# Mutating a minibinder against a fatty acid-binding protein

The target is fatty acid-binding protein 1-like from Watersipora subatra. The site spans a helical stretch, neighbouring strands and loops, and the binder is a helical protein of 83 residues. All structures and binding effects here are computed, not measured in a laboratory.

Target sequence: MSVAQSFVGTWKIDNDASENLGNYLEAIGLAGDMIEGAVQAETYVEWSVNGDKITQTMKAKGNSHETTFTLGNEFSETLAGGRVYQTTFTEEGGKLVRTQKGSPYNCTSTTELVGGQLVETRTCESSPPVSCVRKMIRV

Starting binder: GDEEYAEKIAEAEEMTPEEKFELYLEVLISHKENTEMGNVDFIVKLAEILFSKGLSKEERRERAREAFREAREFYEEEKRRRQ

Computed backbone of the complex, before any changes:
């Protein structure tokens, strides 16, 4: 049973409990005005699994953006703002691990269930590294 | 549609950062065929139109219309190539 199966459902991002997202977004190159909007937006994440395909859906105000992947398979991931990574998801120690290869810095994130909440830690491999934490509540 | 979005984008100077970001995502999702085909120029240009300061309402509207025209041209060109 994949770790992502345990994430299935819809989660609200808890912006107040999240930490350092603005500095992380700056490190990966988002423009300052976009950062202000992104850290305040009310967003939801939905996870679903169909066979070996895992879908993460970001939702805001009736709009959604889907990303579908298979563990271990690298794909091209385009983020808001236009940054493109070569991204692979894997599982390690009960966590879903996302490795993003790109410029100027690679990024890594982990997602896990902690006390019934999803906790995502993202790290930009800058010098020094910049990390953020996003916490999500099942809805 | 595209014309409704151009009118909303023309009003971007009056929007909060949250409202601009949410509209940005909404427009990207409504053009997902473009983003799925790798139209990075559209993604970047839309961000510039919404988040740049000092553009008049008419400048934002016209640039948005241009961006949508270019996205349509990109889609039709890519569709032909994939035939």
């Amino acid at each position: 049973m994949s770790v992502a199966q345990s994430f299935v459902g819809t989660w609200k991002i808890d912006n107040d409990a999240s930490e350092n997202l603005g500095n992380y977004l700056e490190a990966i190159g988002l423009a300052g005005d976009m950062i202000e909007g992104a850290v305040q937006a009310e967003t939801y994440v939905e996870w679903s699994v169909n066979g070996d395909k895992i879908t993460q859906t970001m939702k805001a105000k009736g709009n959604s953006h889907e990303t579908t992947f298979t563990l271990g398979n690298e794909f091209s991931e385009t983020l808001a703002g236009g940054r493109v990574y070569q991204t692979t998801f894997t599982e390690e120690g009960g966590k879903l691990v996302r490795t993003q290869k790109g410029s100027p810095y690679n990024c890594t994130s982990t997602t896990e269930l902690v006390g019934g909440q999803l906790v995502e830690t993202r790290t930009c491999e800058s010098s020094p590294p910049v990390s953020c934490v996003r916490k999500m509540i099942r809805v | 549609g595209d014309e409704e979005y151009a009118e909303k984008i023309a009003e971007a100077e009056e929007m909060t950062p949250e409202e601009k970001f949410e509209l940005y995502l909404e427009v990207l999702i409504s053009h997902k065929e473009n983003t799925e085909m790798g139209n990075v120029d559209f993604i970047v240009k839309l961000a510039e139109i919404l988040f740049s300061k000092g553009l008049s309402k008419e400048e934002r509207r016209e640039r948005a219309r241009e961006a949508f025209r270019e996205a349509r041209e990109f889609y039709e060109e890519e569709k032909r190539r994939r035939q």

Each design makes one binder mutation in the running best, initially the starting binder, and is compared with it.

## Design 1: Ile29 to Phe

Q: Does Ile29 to Phe, in helix 2, make binding tighter or looser?

A: Far tighter, by prediction. Isoleucine rests on the target's Asn63, Ser64 and His65; phenylalanine also reaches Met58, Lys59 and Ala60, probably because a broad, flat ring covers more of the strands. Among other gains, binder Tyr5 forms a hydrogen bond to target Asn63. Phe29 is carried forward.

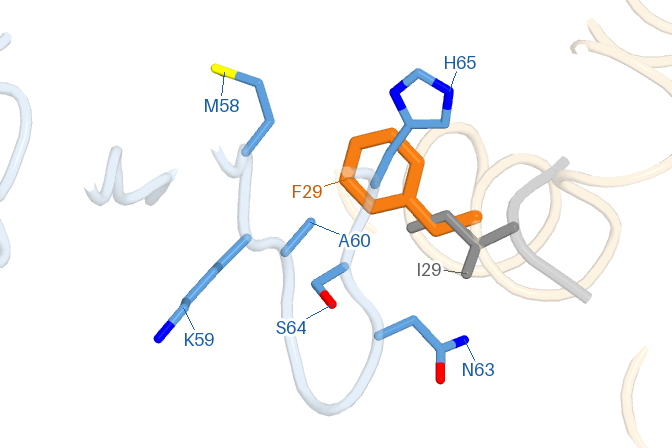
Ile29 to Phe beside target Met58, Ala60 and His65, with the old side chain gray, the new one orange and target residues blue. In every panel, a dashed line is a polar contact in that particular model; the text goes by what most predictions agree on, which may be fewer bonds.

## Design 2: Phe21 to Val

Q: Which way does affinity move with Phe21 to Val, in helix 2?

A: Sharply downward in the model. The ring lies against the target's Gly37, Ala38 and Ala41, whereas valine meets Met34 and Gly37. Those small glycine and alanine residues likely leave room that valine cannot fill.

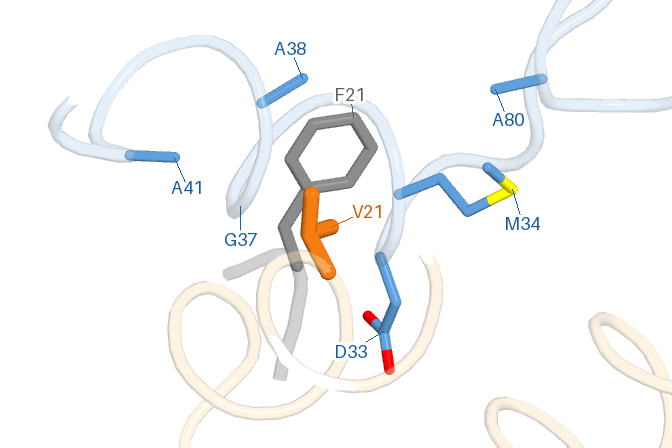
Phe21 to Val near target Met34, Gly37, Ala38 and Ala41.

## Design 3: Phe21 to Ser

Q: Phe21 to Ser would impair recognition of the target. True?

A: True; predicted recognition is much poorer. The model cannot place this binder reliably, so serine's contacts are unknown. A small polar group is presumably a poor substitute for a hydrophobic ring.

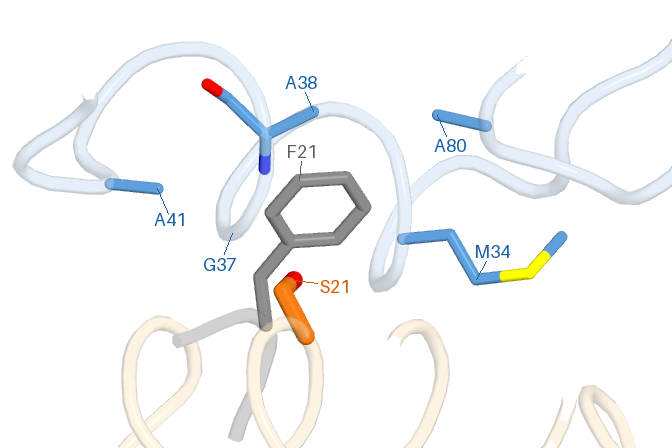
Phe21 to Ser with target Gly37, Ala38 and Ala41.

## Design 4: Val40 to Pro

Q: Does Val40 to Pro, in helix 4, tighten or loosen binding?

A: It is predicted to loosen it greatly. Valine sits against target Gly82, while proline only grazes Gly82 and Val84. Binder Tyr5 and Glu26 lose their hydrogen bonds to target Asn63. Proline, with its constrained backbone, may disturb the helix.

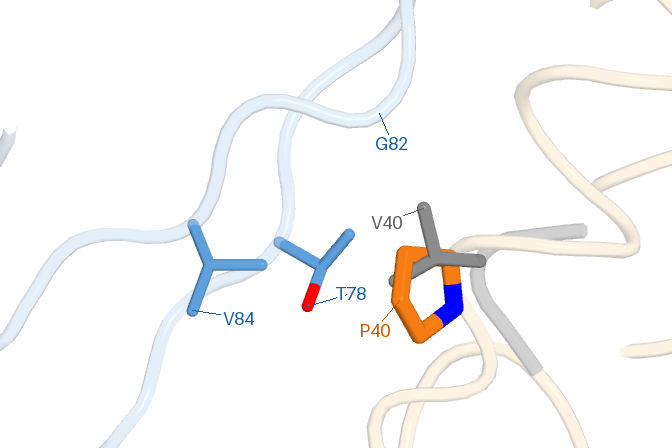
Val40 to Pro near target Thr78, Gly82 and Val84.

## Design 5: Phe29 to Trp

Q: Where does affinity go with Phe29 to Trp?

A: Computed affinity stays about level. Tryptophan covers the same target strand residues, suggesting that either aromatic serves and extra bulk adds little. Phe29 stays.

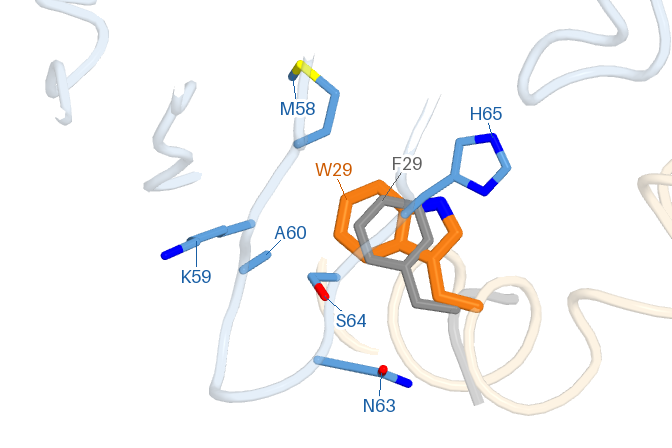
Phe29 to Trp beside target Met58, Ala60 and His65.

## Design 6: Pro17 to Arg

Q: Pro17 to Arg, in helix 2, would weaken recognition. True?

A: True, and severely, by prediction. Arginine keeps proline's contact with target Glu36 and adds a salt bridge to target Asp33, so the contacts do not explain the loss. Proline's rigidity may help shape the start of this helix.

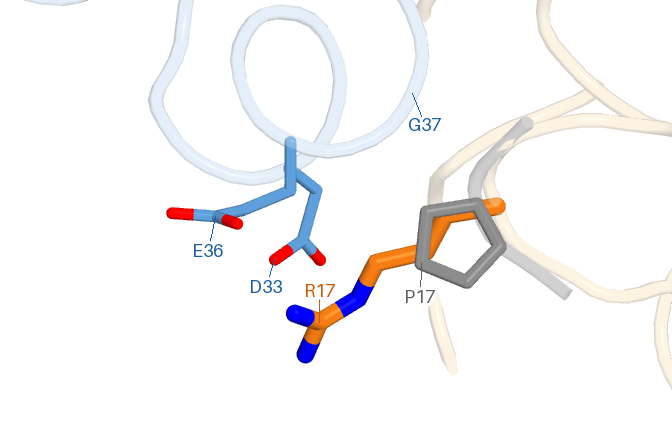
Pro17 to Arg near target Asp33 and Glu36.

## Design 7: Thr35 to Ile

Q: With Thr35 to Ile, in helix 3, is binding tighter or looser?

A: Tighter, in the model. Threonine only brushes the target's His65 and Thr78; isoleucine settles against His65, and binder Ile43 gains contact with target Ala80. The larger nonpolar side chain probably fits the histidine ring better. Ile35 joins Phe29 in the running best.

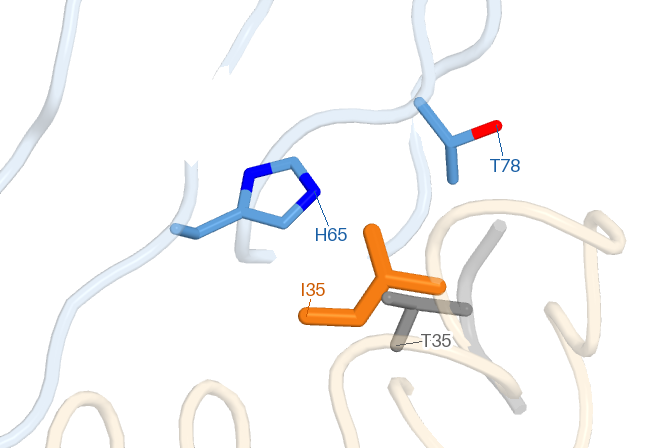
Thr35 to Ile beside target His65 and Thr78.

## Design 8: Phe21 to Tyr

Q: In which direction does Phe21 to Tyr move affinity?

A: Essentially nowhere, by prediction. Tyrosine loses target Met34 but still covers Gly37, Ala38 and Ala41. Together with valine and serine, this suggests that the ring is what matters. Phe21 stays.

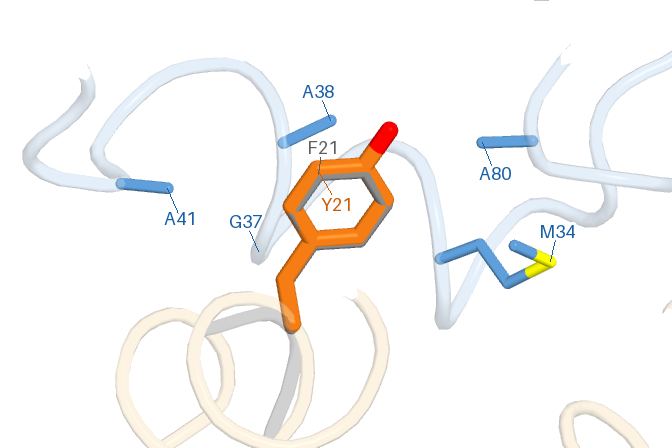
Phe21 to Tyr near target Met34, Gly37, Ala38 and Ala41.

## Design 9: Phe29 to Ile

Q: Returning Phe29 to Ile would impair recognition. True?

A: True; modelled recognition falls steeply. Contacts with the target's Met58, Lys59 and Ala60 disappear, so the ring seems just as important with Ile35 present.

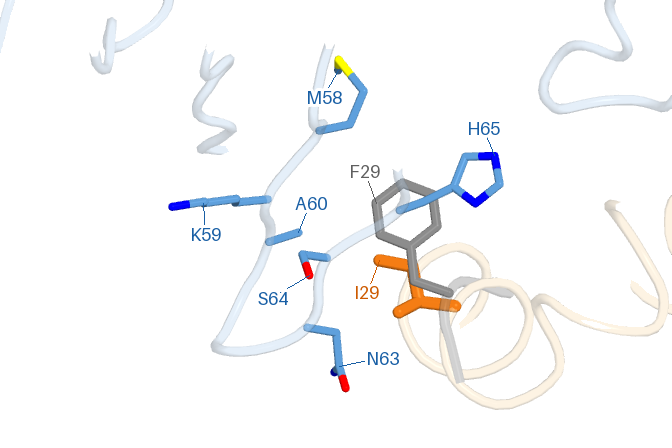
Phe29 to Ile beside target Met58, Lys59 and Ala60.

## Design 10: Phe29 to Leu

Q: Does the Phe29 to Leu variant hold more tightly or more loosely than the running best?

A: Far more loosely, as computed. Like isoleucine, leucine reaches only the target's Asn63, Ser64 and His65. Hydrophobicity apparently cannot replace an aromatic ring's reach.

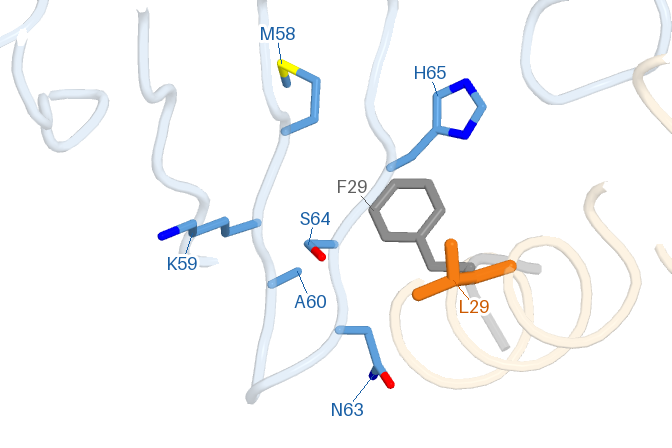
Phe29 to Leu beside target Asn63, Ser64 and His65.

## Design 11: Tyr5 to Leu

Q: How does affinity respond to Tyr5 to Leu, in helix 1?

A: It is predicted to fall. Leucine cannot make tyrosine's hydrogen bond to target Asn63 and finds no lasting contact. Binder Phe29 also loses target Ala60, and binder Ile35 loses target His65, so the cost may extend beyond that bond.

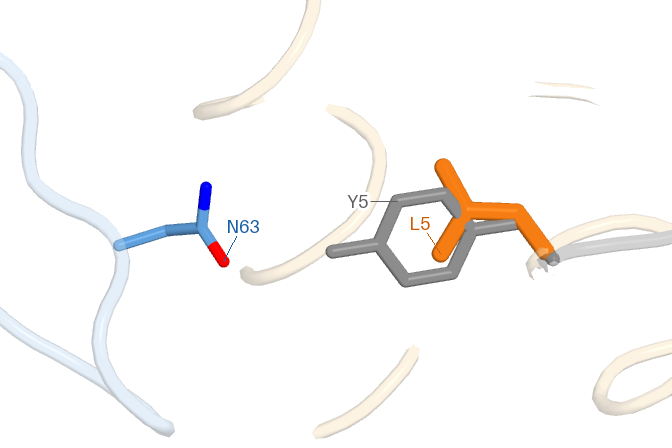
Tyr5 to Leu near target Asn63.

## Design 12: Val40 to Pro

Q: With Ile35 now present, Val40 to Pro would impair recognition. True?

A: True; the predicted loss is again large. This time proline keeps valine's contact with target Gly82, though binder Leu28 parts from target Ala80. A backbone effect would fit both proline results.

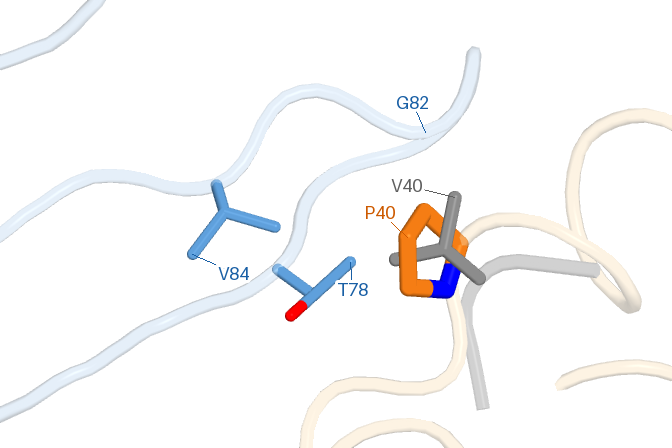
Val40 to Pro with target Thr78, Gly82 and Val84.

## Design 13: Glu26 to Arg

Q: Is binding tighter or looser with Glu26 to Arg, in helix 2?

A: Much looser, by prediction. Arginine gains a hydrogen bond to the backbone of target Lys61 but no longer packs against target Asn63, and binder Glu22 loses its salt bridge to that lysine. A positive charge beside Lys61 is probably unfavorable.

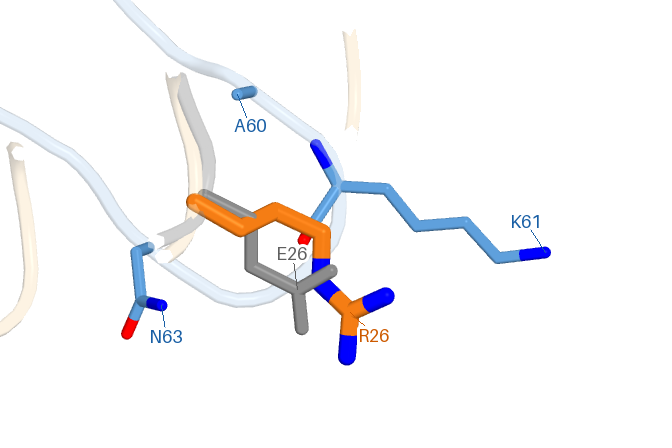
Glu26 to Arg near target Lys61 and Asn63.

## Design 14: Tyr24 to Val

Q: Which way does Tyr24 to Val, in helix 2, send affinity?

A: Far downward, in the model. Tyrosine touches the target's Met34 and Ala80 and hydrogen-bonds to its Gly81 backbone. Valine keeps only Met34, and the binder shifts, suggesting that tyrosine anchors it between the target's helix and loop.

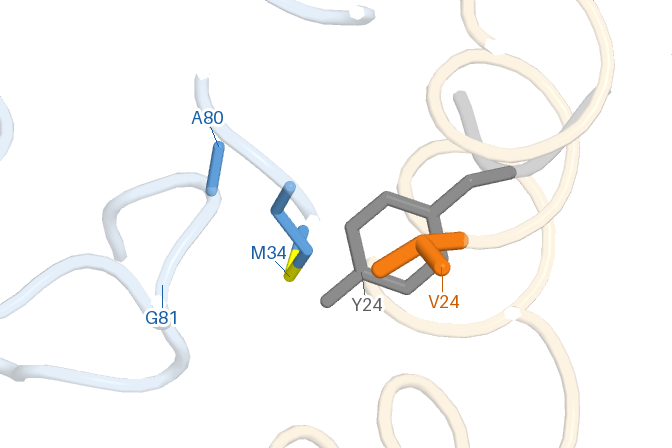
Tyr24 to Val beside target Met34, Ala80 and Gly81.

## Design 15: Glu26 to Trp

Q: Glu26 to Trp would weaken recognition. True?

A: Not true; predicted recognition holds about steady. Like glutamate, tryptophan lies against the target's Lys61 and Asn63 and keeps the backbone hydrogen bond to Asn63. Arginine's problem therefore looks more like charge than size. Glu26 stays.

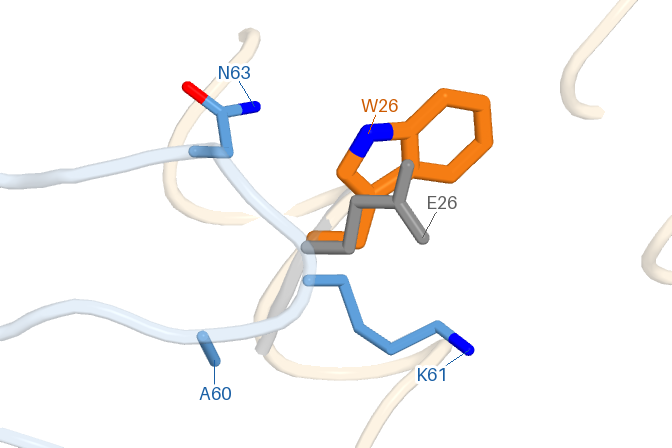
Glu26 to Trp near target Lys61 and Asn63.

## Design 16: Val40 to Phe

Q: Does Val40 to Phe give a tighter or a looser complex?

A: A far looser one is predicted. The ring trades target Gly82 for Thr78 and Val84, while binder Leu28 and Ile43 both lose target Ala80. Its bulk may pry the binder away from this loop.

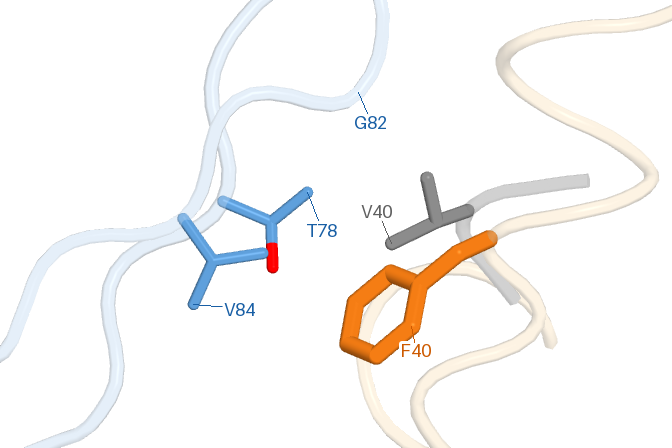
Val40 to Phe near target Thr78, Gly82 and Val84.

## Design 17: Lys53 to Met

Q: Where does affinity move with Lys53 to Met, in a binder loop?

A: It stays about level, as computed. The salt bridge to target Asp33 goes and methionine finds no stable partner, so that bridge seems to contribute little. Lys53 stays.

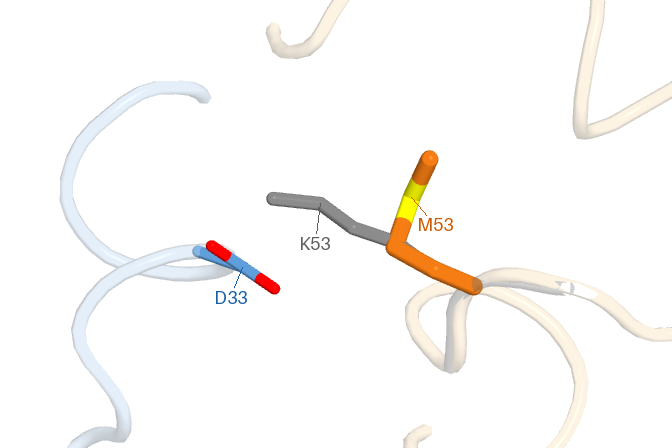
Lys53 to Met near target Asp33.

## Design 18: Glu18 to Lys

Q: Glu18 to Lys, in helix 2, would impair recognition. True?

A: Not true; recognition is predicted to improve. Both side chains rest on target Gln40, so contacts alone do not explain the gain. A positive charge may better suit the nearby target Glu42. Lys18 enters the running best.

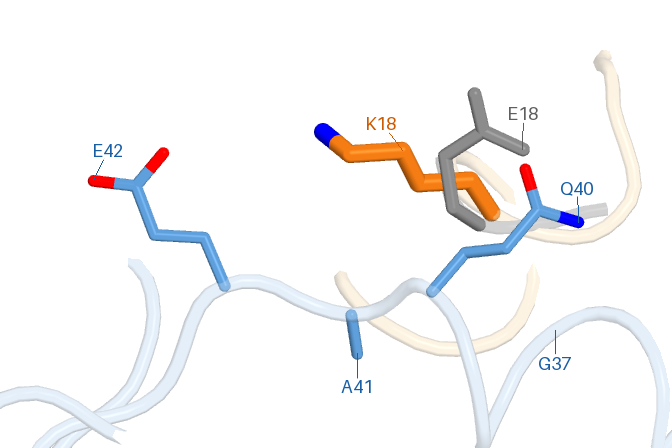
Glu18 to Lys beside target Gln40 and Glu42.

## Design 19: Lys53 to Arg

Q: Does Lys53 to Arg make binding tighter or looser?

A: Neither; modelled binding is about the same. Lysine now only skims target Asp33 and arginine forms a salt bridge with it, again suggesting that this pairing matters little. Lys53 stays.

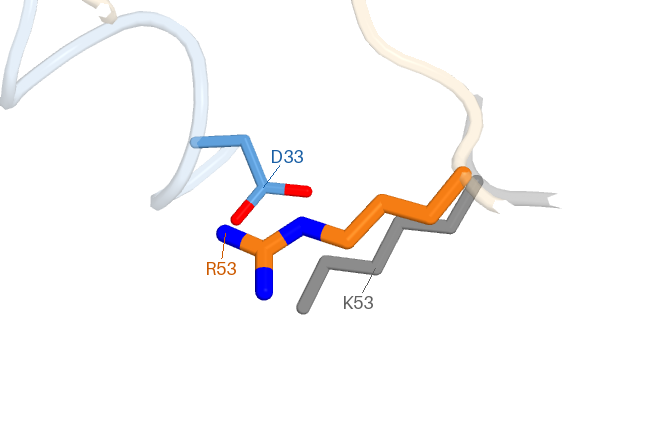
Lys53 to Arg near target Asp33.

## What this target wants from a binder

The overall best is design 18: GDEEYAEKIAEAEEMTPKEKFELYLEVLFSHKENIEMGNVDFIVKLAEILFSKGLSKEERRERAREAFREAREFYEEEKRRRQ

It carries Ile29 to Phe, Thr35 to Ile and Glu18 to Lys, and is predicted to bind far better than the start, with a confidently modelled interface.

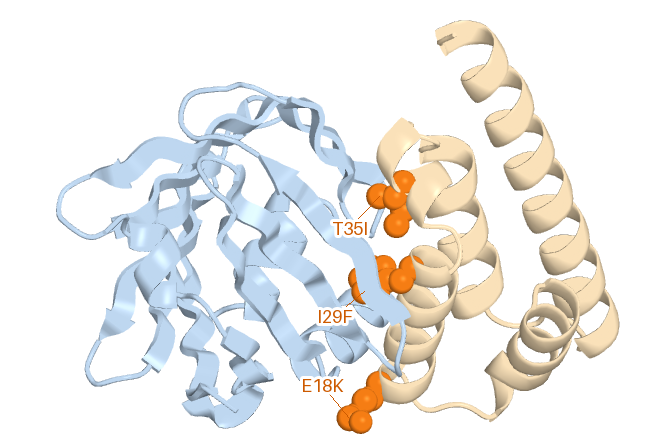
The final complex, with the target pale blue, the binder pale orange and binder Lys18, Phe29 and Ile35 as orange spheres.

The predictions favor an interface carried by aromatic residues on binder helix 2: Phe or Tyr at 21 over target Gly37 and Ala38, Tyr at 24 reaching the target's Gly81 backbone, and Phe or Trp at 29 across the strands. Around them, they favor Ile at 35 against target His65, a compact Val at 40 against target Gly82, Tyr at 5, Pro at 17 and Lys at 18. Position 26 accepts Glu or Trp, and 53 accepts Lys, Met or Arg.

They argue against smaller, nonaromatic side chains at binder positions 5, 21, 24 and 29, Pro or Phe at 40, and Arg at 17 or 26, even where it adds a salt bridge or hydrogen bond.